Q: A histidine sits in a loop just past a helix of the stress response translation initiation inhibitor YciH, and a nanobody is modelled against it. What are the sequences?

A: The target is: MNHRLVYSTDHGDERRREGASAALETEARPSPDGIVRVSREKTGRRGKTVTVVRGLGGNLASIAADLRKRCGTGGTAKDGVIEIQGDHADRVVARLQEQGHQVKRSGG

The starting nanobody, numbered sequentially rather than by an antibody scheme, is: QVQLVESGGRLVQTGGSLRLSCAASGDTSSIGRFGWFRQAPGKEREFVAAIPRKLDVRYYADSVAGRFTISRDNAKNTVALQMNSLKPEDTAIYYCAAWGAGASDDEDGYWGQGTQVTVSS

A model of the two together, with the target as the first chain:
């Protein structure tokens, strides 16, 4: 690897790309700081609200099923991420904390 | 009112293995999660591993994933950290920690006094 290209090209961009790579690897597996993160997000052009859980370890399909039942709605577990239809972030946080996970709300 | 006592820290060679143990006493029924943290000289305490009491799931820092294994024995209220393929960078005081169910802040946990692990070249 050319040493000059690594340091001389868009220093911030290389650091951002390296950080993004580390973040992507973290998103594909349980959080490396032990914190499960729950956020409220909008999907598609219609802006439907979903509750997203990232960094969770264990059997995601089983946990997603429990969350779907507790929230009375649909959801998926895919690529290390659980999505629950609707705005259920507080209930999801509480349920995961009750199960013993360290959980925090993140981004919007 | 949970008391945690770590044991098993010692000097080992690079590439060696070591098992740490942590015994909890007091109001142990309130514990929802166990964890291990470590602090090297001049550095901030950092997360190593965690295990919820009621679930078979384990969390690991990137620096130890694949080399360390956290486990628990709920009947004995103990948690262990099996440390394989040890590196000099693993040298630190290792702390056992416990939190009640629903605790979200690390500062609300109970902490042991620590056990020294030293990995020589």
């Amino acid at each position: 690897m050319n040493h000059r290209l690594v340091y001389s090209t868009d220093h911030g961009d290389e650091r951002r790309r390296e950080g993004a790579s580390a973040a992507l690897e973290t998103e594909a597996r349980p959080s490396p700081d032990g914190i499960v993160r729950v956020s409220r997000e909008k999907t598609g052009r219609r802006g439907k609200t979903v509750t997203v859980v990232r960094g969770l370890g264990g059997n995601l399909a089983s946990i997603a099923a429990d969350l779907r039942k507790r929230c009375g709605t649909g959801g998926t577990a895919k690529d290390g991420v659980i999505e629950i239809q609707g705005d259920h972030a507080d209930r999801v946080v509480a349920r995961l904390q009750e199960q013993g996970h360290q959980v925090k709300r993140s981004g919007g | 009112q949970v008391q945690l006592v770590e044991s098993g820290g010692r000097l080992v060679q690079t590439g060696g293995s070591l098992r740490l143990s942590c015994a909890a006493s007091g109001d142990t029924s309130s514990i929802g999660r166990f964890g291990w943290f470590r602090q090297a000289p001049g550095k901030e305490r950092e997360f190593v591993a965690a295990i919820p009491r009621k679930l078979d799931v384990r969390y690991y820092a990137d620096s130890v994933a694949g080399r360390f294994t956290i486990s628990r024995d709920n009947a004995k209220n103990t948690v262990a950290l099996q440390m394989n393929s040890l590196k000099p960078e693993d040298t630190a005081i290792y702390y056992c920690a416990a939190w009640g169910a629903g605790a979200s802040d690390d500062e609300d946990g109970y902490w042991g006094q620590g056990t020294q692990v030293t990995v020589s070249s």

All structures and binding outcomes here come from computation, and none from measurement.

Q: How does the nanobody sit at the start?

A: The histidine is target H101, between G100 and Q102. The binder's CDR2 lies across that loop and another around target G57. Binder R33 in CDR1 meets target Q102, CDR3 reaches target Q97 and Q102, and framework F47 and D62 lie against target P32. This design is the first reference, and each mutant is compared with the best so far.

Q: What does Y59K do in CDR2?

A: It is predicted to impair binding severely. Binder Y59 rests against target P30, G34, V36, L56 and G57, and hydrogen-bonds to H101 and the G57 backbone. With lysine, no reliable binding position emerges. A flexible, charged chain probably cannot replace a flat ring with a hydroxyl at its tip.

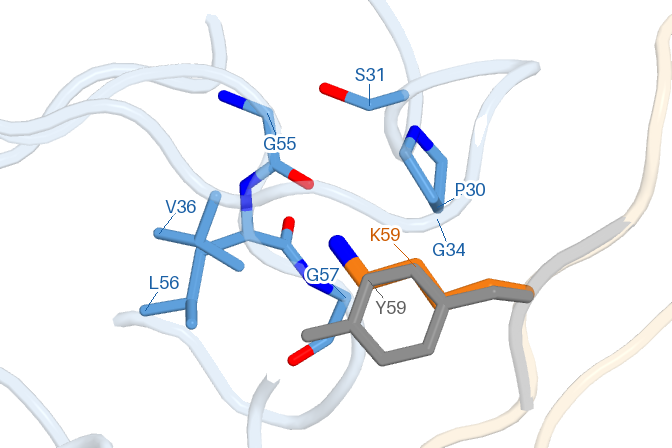
Y59K overlaid on the reference pose near target P30, V36 and G57, with the old side chain gray, the new one orange and target residues blue. Here and below, any dashes link polar atoms that lie close in one sampled model; the text goes by what most predictions agree on, which may be fewer bonds.

Q: And P52L, in the same loop?

A: This mutant is far superior by the score and becomes the reference. Proline touches only target G100, while leucine also reaches H101. The binder settles differently: its R33 gains a hydrogen bond to the target G100 backbone, and its L55 leaves H101. The longer nonpolar side chain plausibly fits this loop more closely.

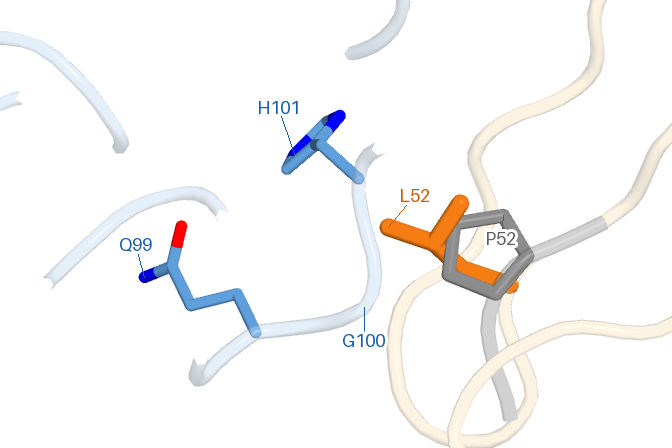
P52L beside target Q99, G100 and H101.

Q: What happens with R33G in CDR1?

A: It is predicted to destabilize the complex greatly. In the reference, the arginine hydrogen-bonds to the backbone of target G100 and H101 and leans on Q102. Glycine keeps none of this. The binder moves, its W99 takes up contacts with target G100 and Q102, and its D62 leaves target P32. The tryptophan seems a poor stand-in for arginine, whose long reach and hydrogen-bond donors suit an exposed backbone.

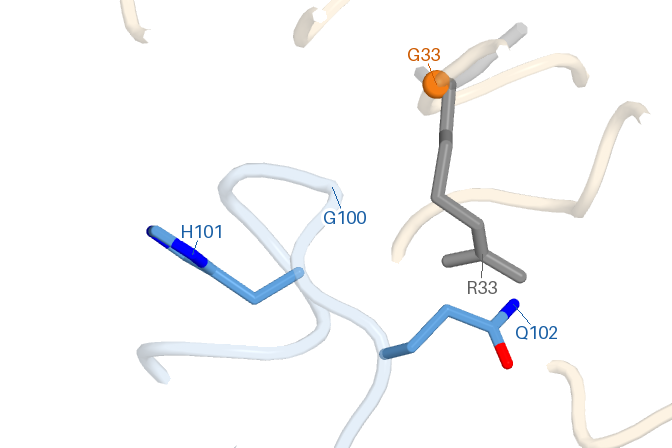
R33G beside target G100, H101 and Q102.

Q: How does Y59S fare?

A: It is far inferior by the score, and the model cannot place the binder with confidence. Serine keeps a hydroxyl, but is probably too short to reach target G57 and H101, and has no ring to cover P30, G34 and V36.

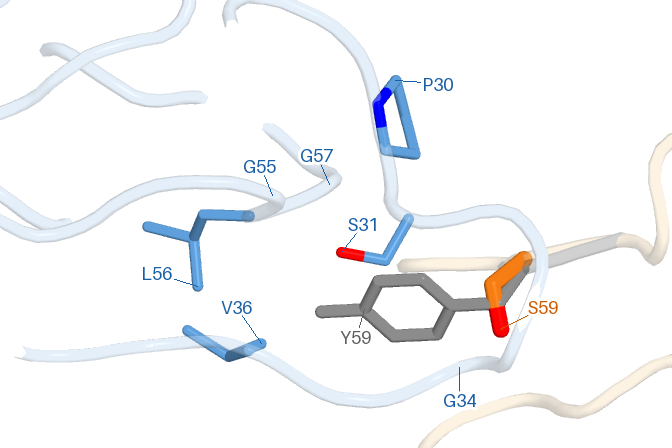
Y59S overlaid on the reference pose near target P30, G34, V36 and G57.

Q: What about R33N/V57N?

A: The pair is predicted to impair binding heavily, leaving no dependable docking. Asparagine at binder position 33 lacks the reach arginine uses at target G100 and H101. In CDR2, a polar amide replaces the valine lying against target G57 and G58. Either could contribute, though R33G shows that losing the arginine alone can be costly.

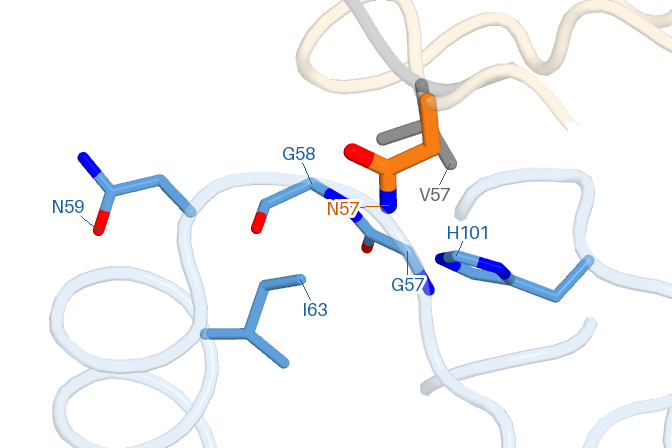
V57N, from R33N/V57N, overlaid on the reference pose near target G57, G58 and H101.

Q: And L55I/Y59H, both in CDR2?

A: A large destabilization of the complex is predicted, with no trustworthy placement. Isoleucine reshapes the side chain that touches target Q99. Histidine keeps a ring at binder position 59, but a smaller, more polar one that may not span target V36, G57 and H101. The earlier tyrosine replacements make Y59H the likelier cause, though it is not isolated.

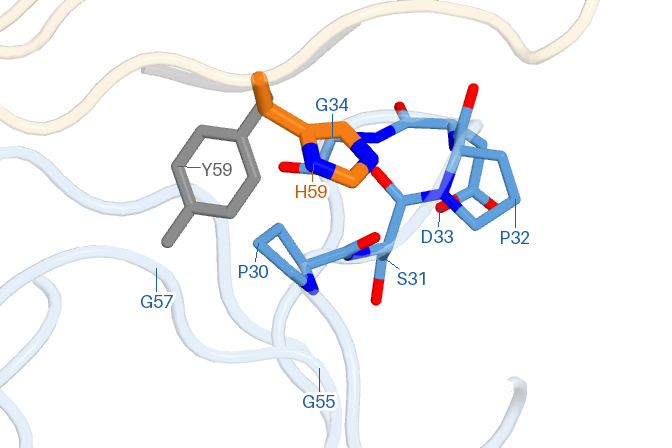
Y59H, from L55I/Y59H, overlaid on the reference pose near target P30, G34 and G57.

Q: What does V57Q do?

A: It is predicted to impair binding, plainly but less drastically. Valine lies against target G57 and G58. Glutamine instead hydrogen-bonds to the G57 backbone and touches H101, and the binder repositions. The new bond apparently does not repay the lost nonpolar fit against these glycines.

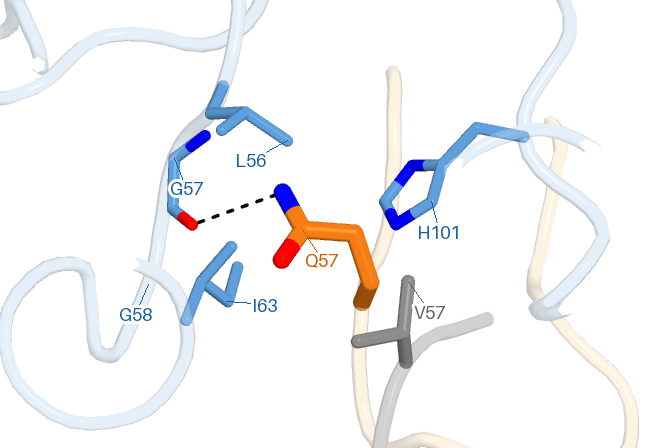
V57Q beside target G57, G58 and H101.

Q: How about R33Y/D105H?

A: By the score it is much inferior, and its docking is uncertain. Tyrosine is large, but cannot donate hydrogen bonds as arginine does to the target G100 and H101 backbone. In CDR3, histidine replaces an aspartate that touches target Q102. The result fits a need for R33, without separating the two mutations.

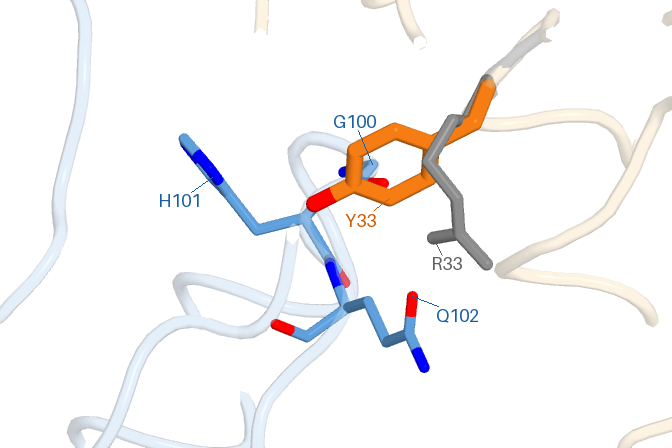
R33Y, from R33Y/D105H, overlaid on the reference pose near target G100, H101 and Q102.

Q: What comes of V57I/S104T?

A: It is predicted to improve binding, and both mutations enter the reference. Isoleucine keeps valine's contacts with target G57 and G58 and adds H101. The binder adjusts, bringing its Y59 against H101 too. Threonine in CDR3 only grazes target Q97, as serine does. Closer packing around the histidine is a possible reason, but neither mutation can be credited alone.

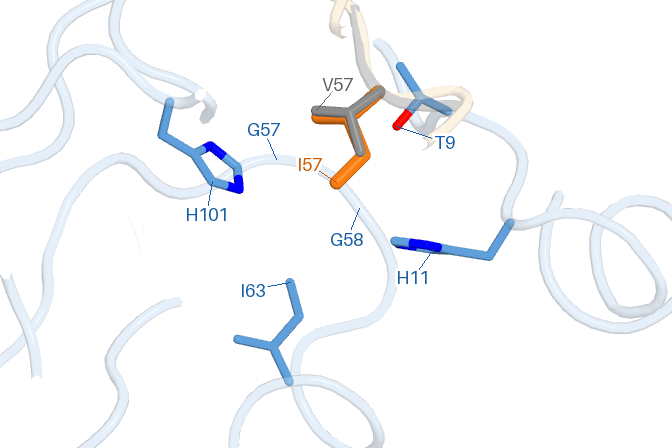
V57I near target G57, G58 and H101, with the earlier binder overlaid on the new pose.

Q: And R58T/W99F, in CDR2 and CDR3?

A: Predicted binding is essentially unchanged, so the reference stays. Neither position holds a lasting contact with the target, before or after. Binder T104 gains a backbone hydrogen bond to target Q102 while binder G102 loses its bond to target Q97, and these may offset each other.

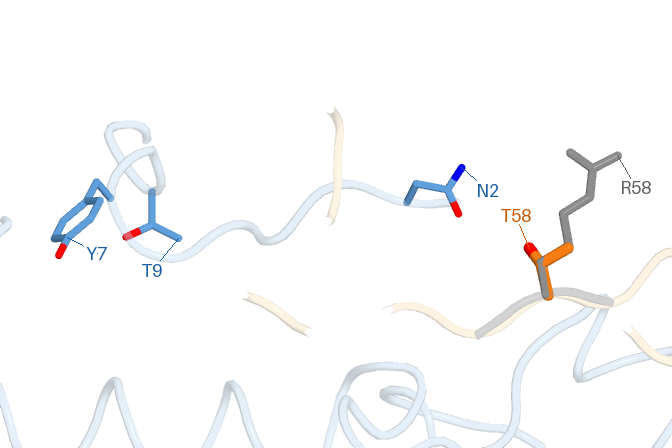
R58T, from R58T/W99F, with target N2, Y7 and T9.

Q: What does K54L do?

A: It is about level by the score and is not kept. Neither lysine nor leucine engages the target from this CDR2 position, so the added nonpolar surface presumably has nothing to cover.

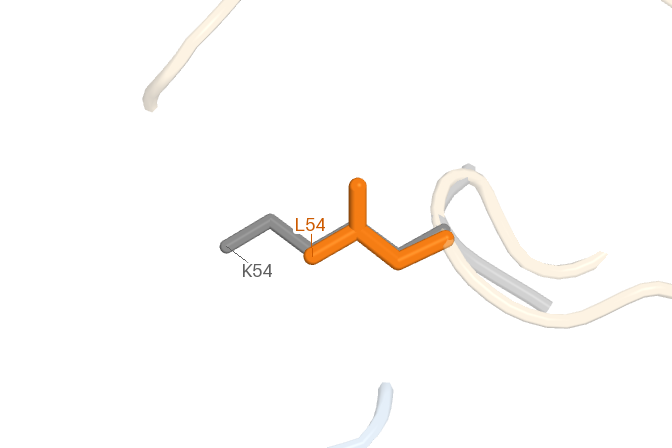
K54L, with no target residue close enough to draw.

Q: And L55N/D105S?

A: The complex is predicted to be about as stable, and the reference stands. Binder position 55 gives up its contact with target Q99, and position 105 its faint ones with target Q97, V103 and K104. Binder K54 picks up a hydrogen bond to the target E98 backbone. The lost contacts seem minor, or are compensated.

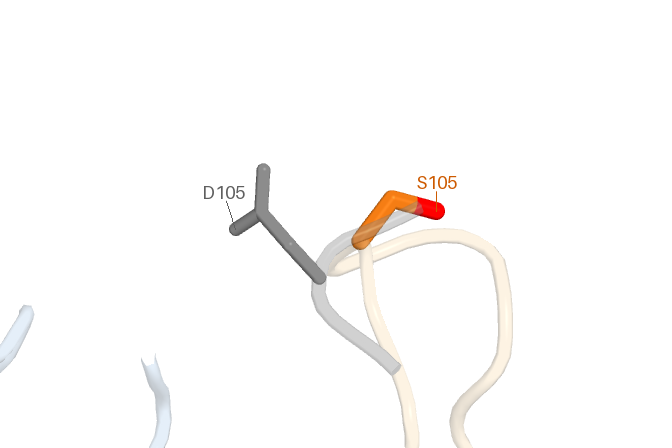
D105S, from L55N/D105S, with the earlier binder overlaid on the new pose and no target residue close enough to draw.

Q: What about L55D?

A: It has no appreciable effect on predicted binding and is not adopted. Aspartate loses leucine's contact with target Q99, and nothing replaces it. That even a charge is tolerated suggests an exposed position at the rim.

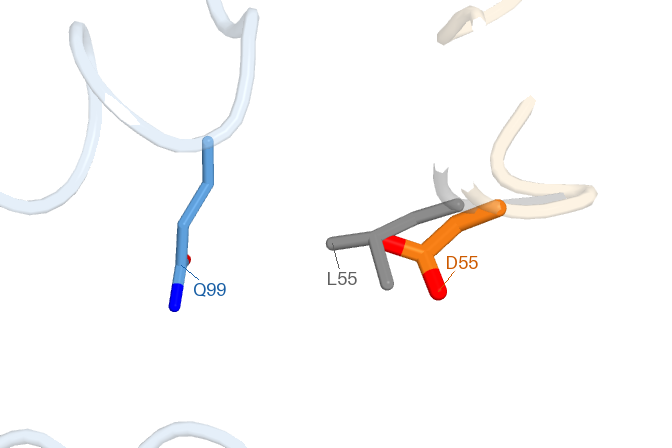
L55D beside target Q99.

Q: How does I57V/A103K compare?

A: It roughly ties by the score, leaving the reference in place. Valine now touches target G57, G58 and H101, just as isoleucine does, and lysine in CDR3 loses alanine's slight contact with target Q97. Binder Y59 no longer rests on target H101, while binder T104 gains a backbone hydrogen bond to target Q102. Both branched side chains seem to suit position 57, which cautions against crediting isoleucine for the earlier gain.

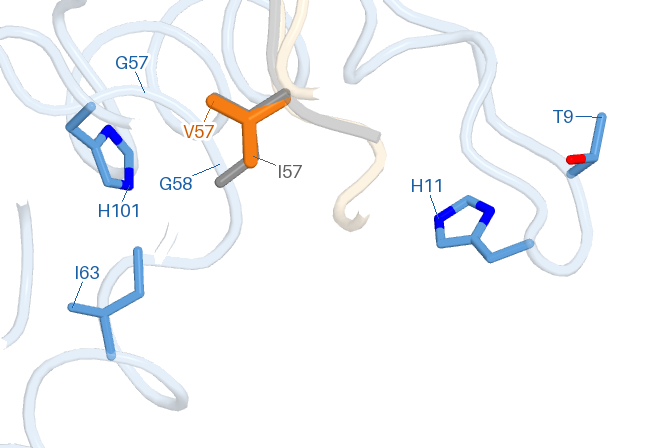
I57V, from I57V/A103K, near target G57, G58 and H101.

Q: And L52A/I57V?

A: This mutant is predicted to destabilize the complex sharply, and no credible binding position is found. Both side chains shrink where they meet target H101, and alanine probably cannot cover G100 and H101 as leucine does. Since valine is tolerated in the previous mutant, L52A is the likelier cause, although the two losses may compound.

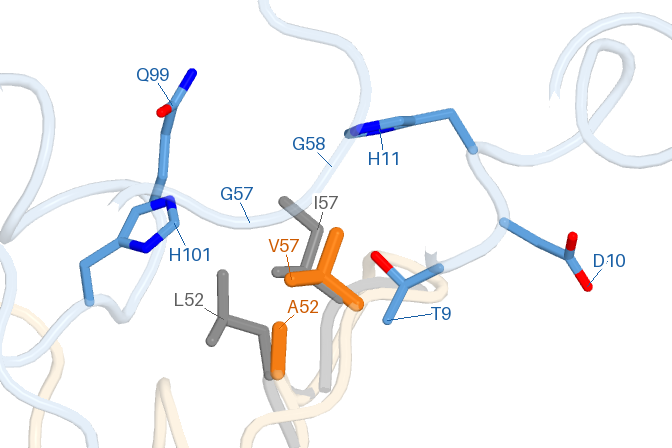
L52A/I57V overlaid on the reference pose near target G57, G58, Q99 and H101.

Q: What does L55A do?

A: Predicted binding stays much the same, as does the reference. Alanine drops the contact with target Q99, as asparagine and aspartate do, again suggesting that this contact adds little.

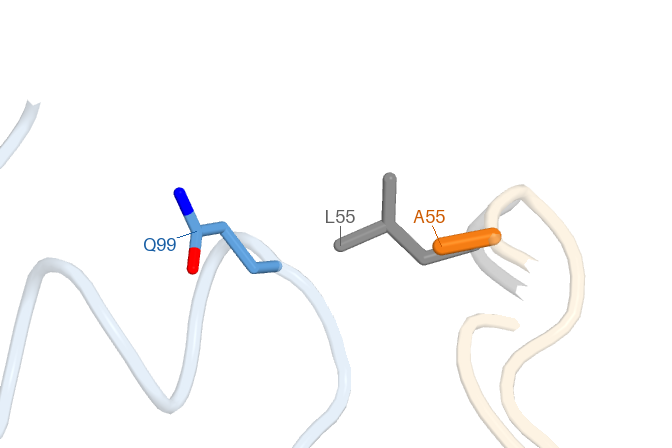
L55A beside target Q99.

Q: Which design is best overall?

A: The nanobody carrying P52L/V57I/S104T, which is far superior to the start by the score and has a confidently modelled interface. Its sequence is: QVQLVESGGRLVQTGGSLRLSCAASGDTSSIGRFGWFRQAPGKEREFVAAILRKLDIRYYADSVAGRFTISRDNAKNTVALQMNSLKPEDTAIYYCAAWGAGATDDEDGYWGQGTQVTVSS

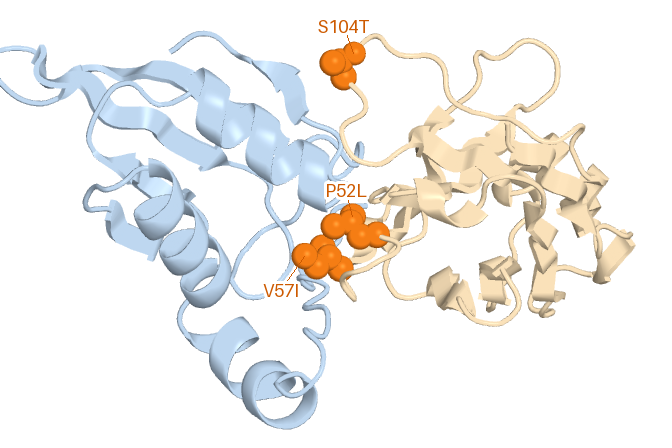
The final complex, with the target pale blue, the binder pale orange and the side chains that differ from the start as orange spheres.

Q: So what does this target want from a binder?

A: The predictions favor a binder that closes around target H101 and the glycine-rich surface beside it. They favor tyrosine at binder position 59, to cover target P30, G34 and V36 and hydrogen-bond to G57 and H101, and arginine at 33, to bond with the target G100 and H101 backbone. Leucine suits position 52, against target G100 and H101, and isoleucine or valine suits 57, against target G57 and G58.

Binder F47 and D62 at target P32, and binder G102 at target Q97, complete the modelled interface, but are never varied. Binder positions 54 and 55 tolerate change, as do 58, 99, 103 and 105 in the pairs that spare the core. The predictions argue against replacing Y59 or R33, putting a polar amide at 57, or shrinking 52 and 57 together.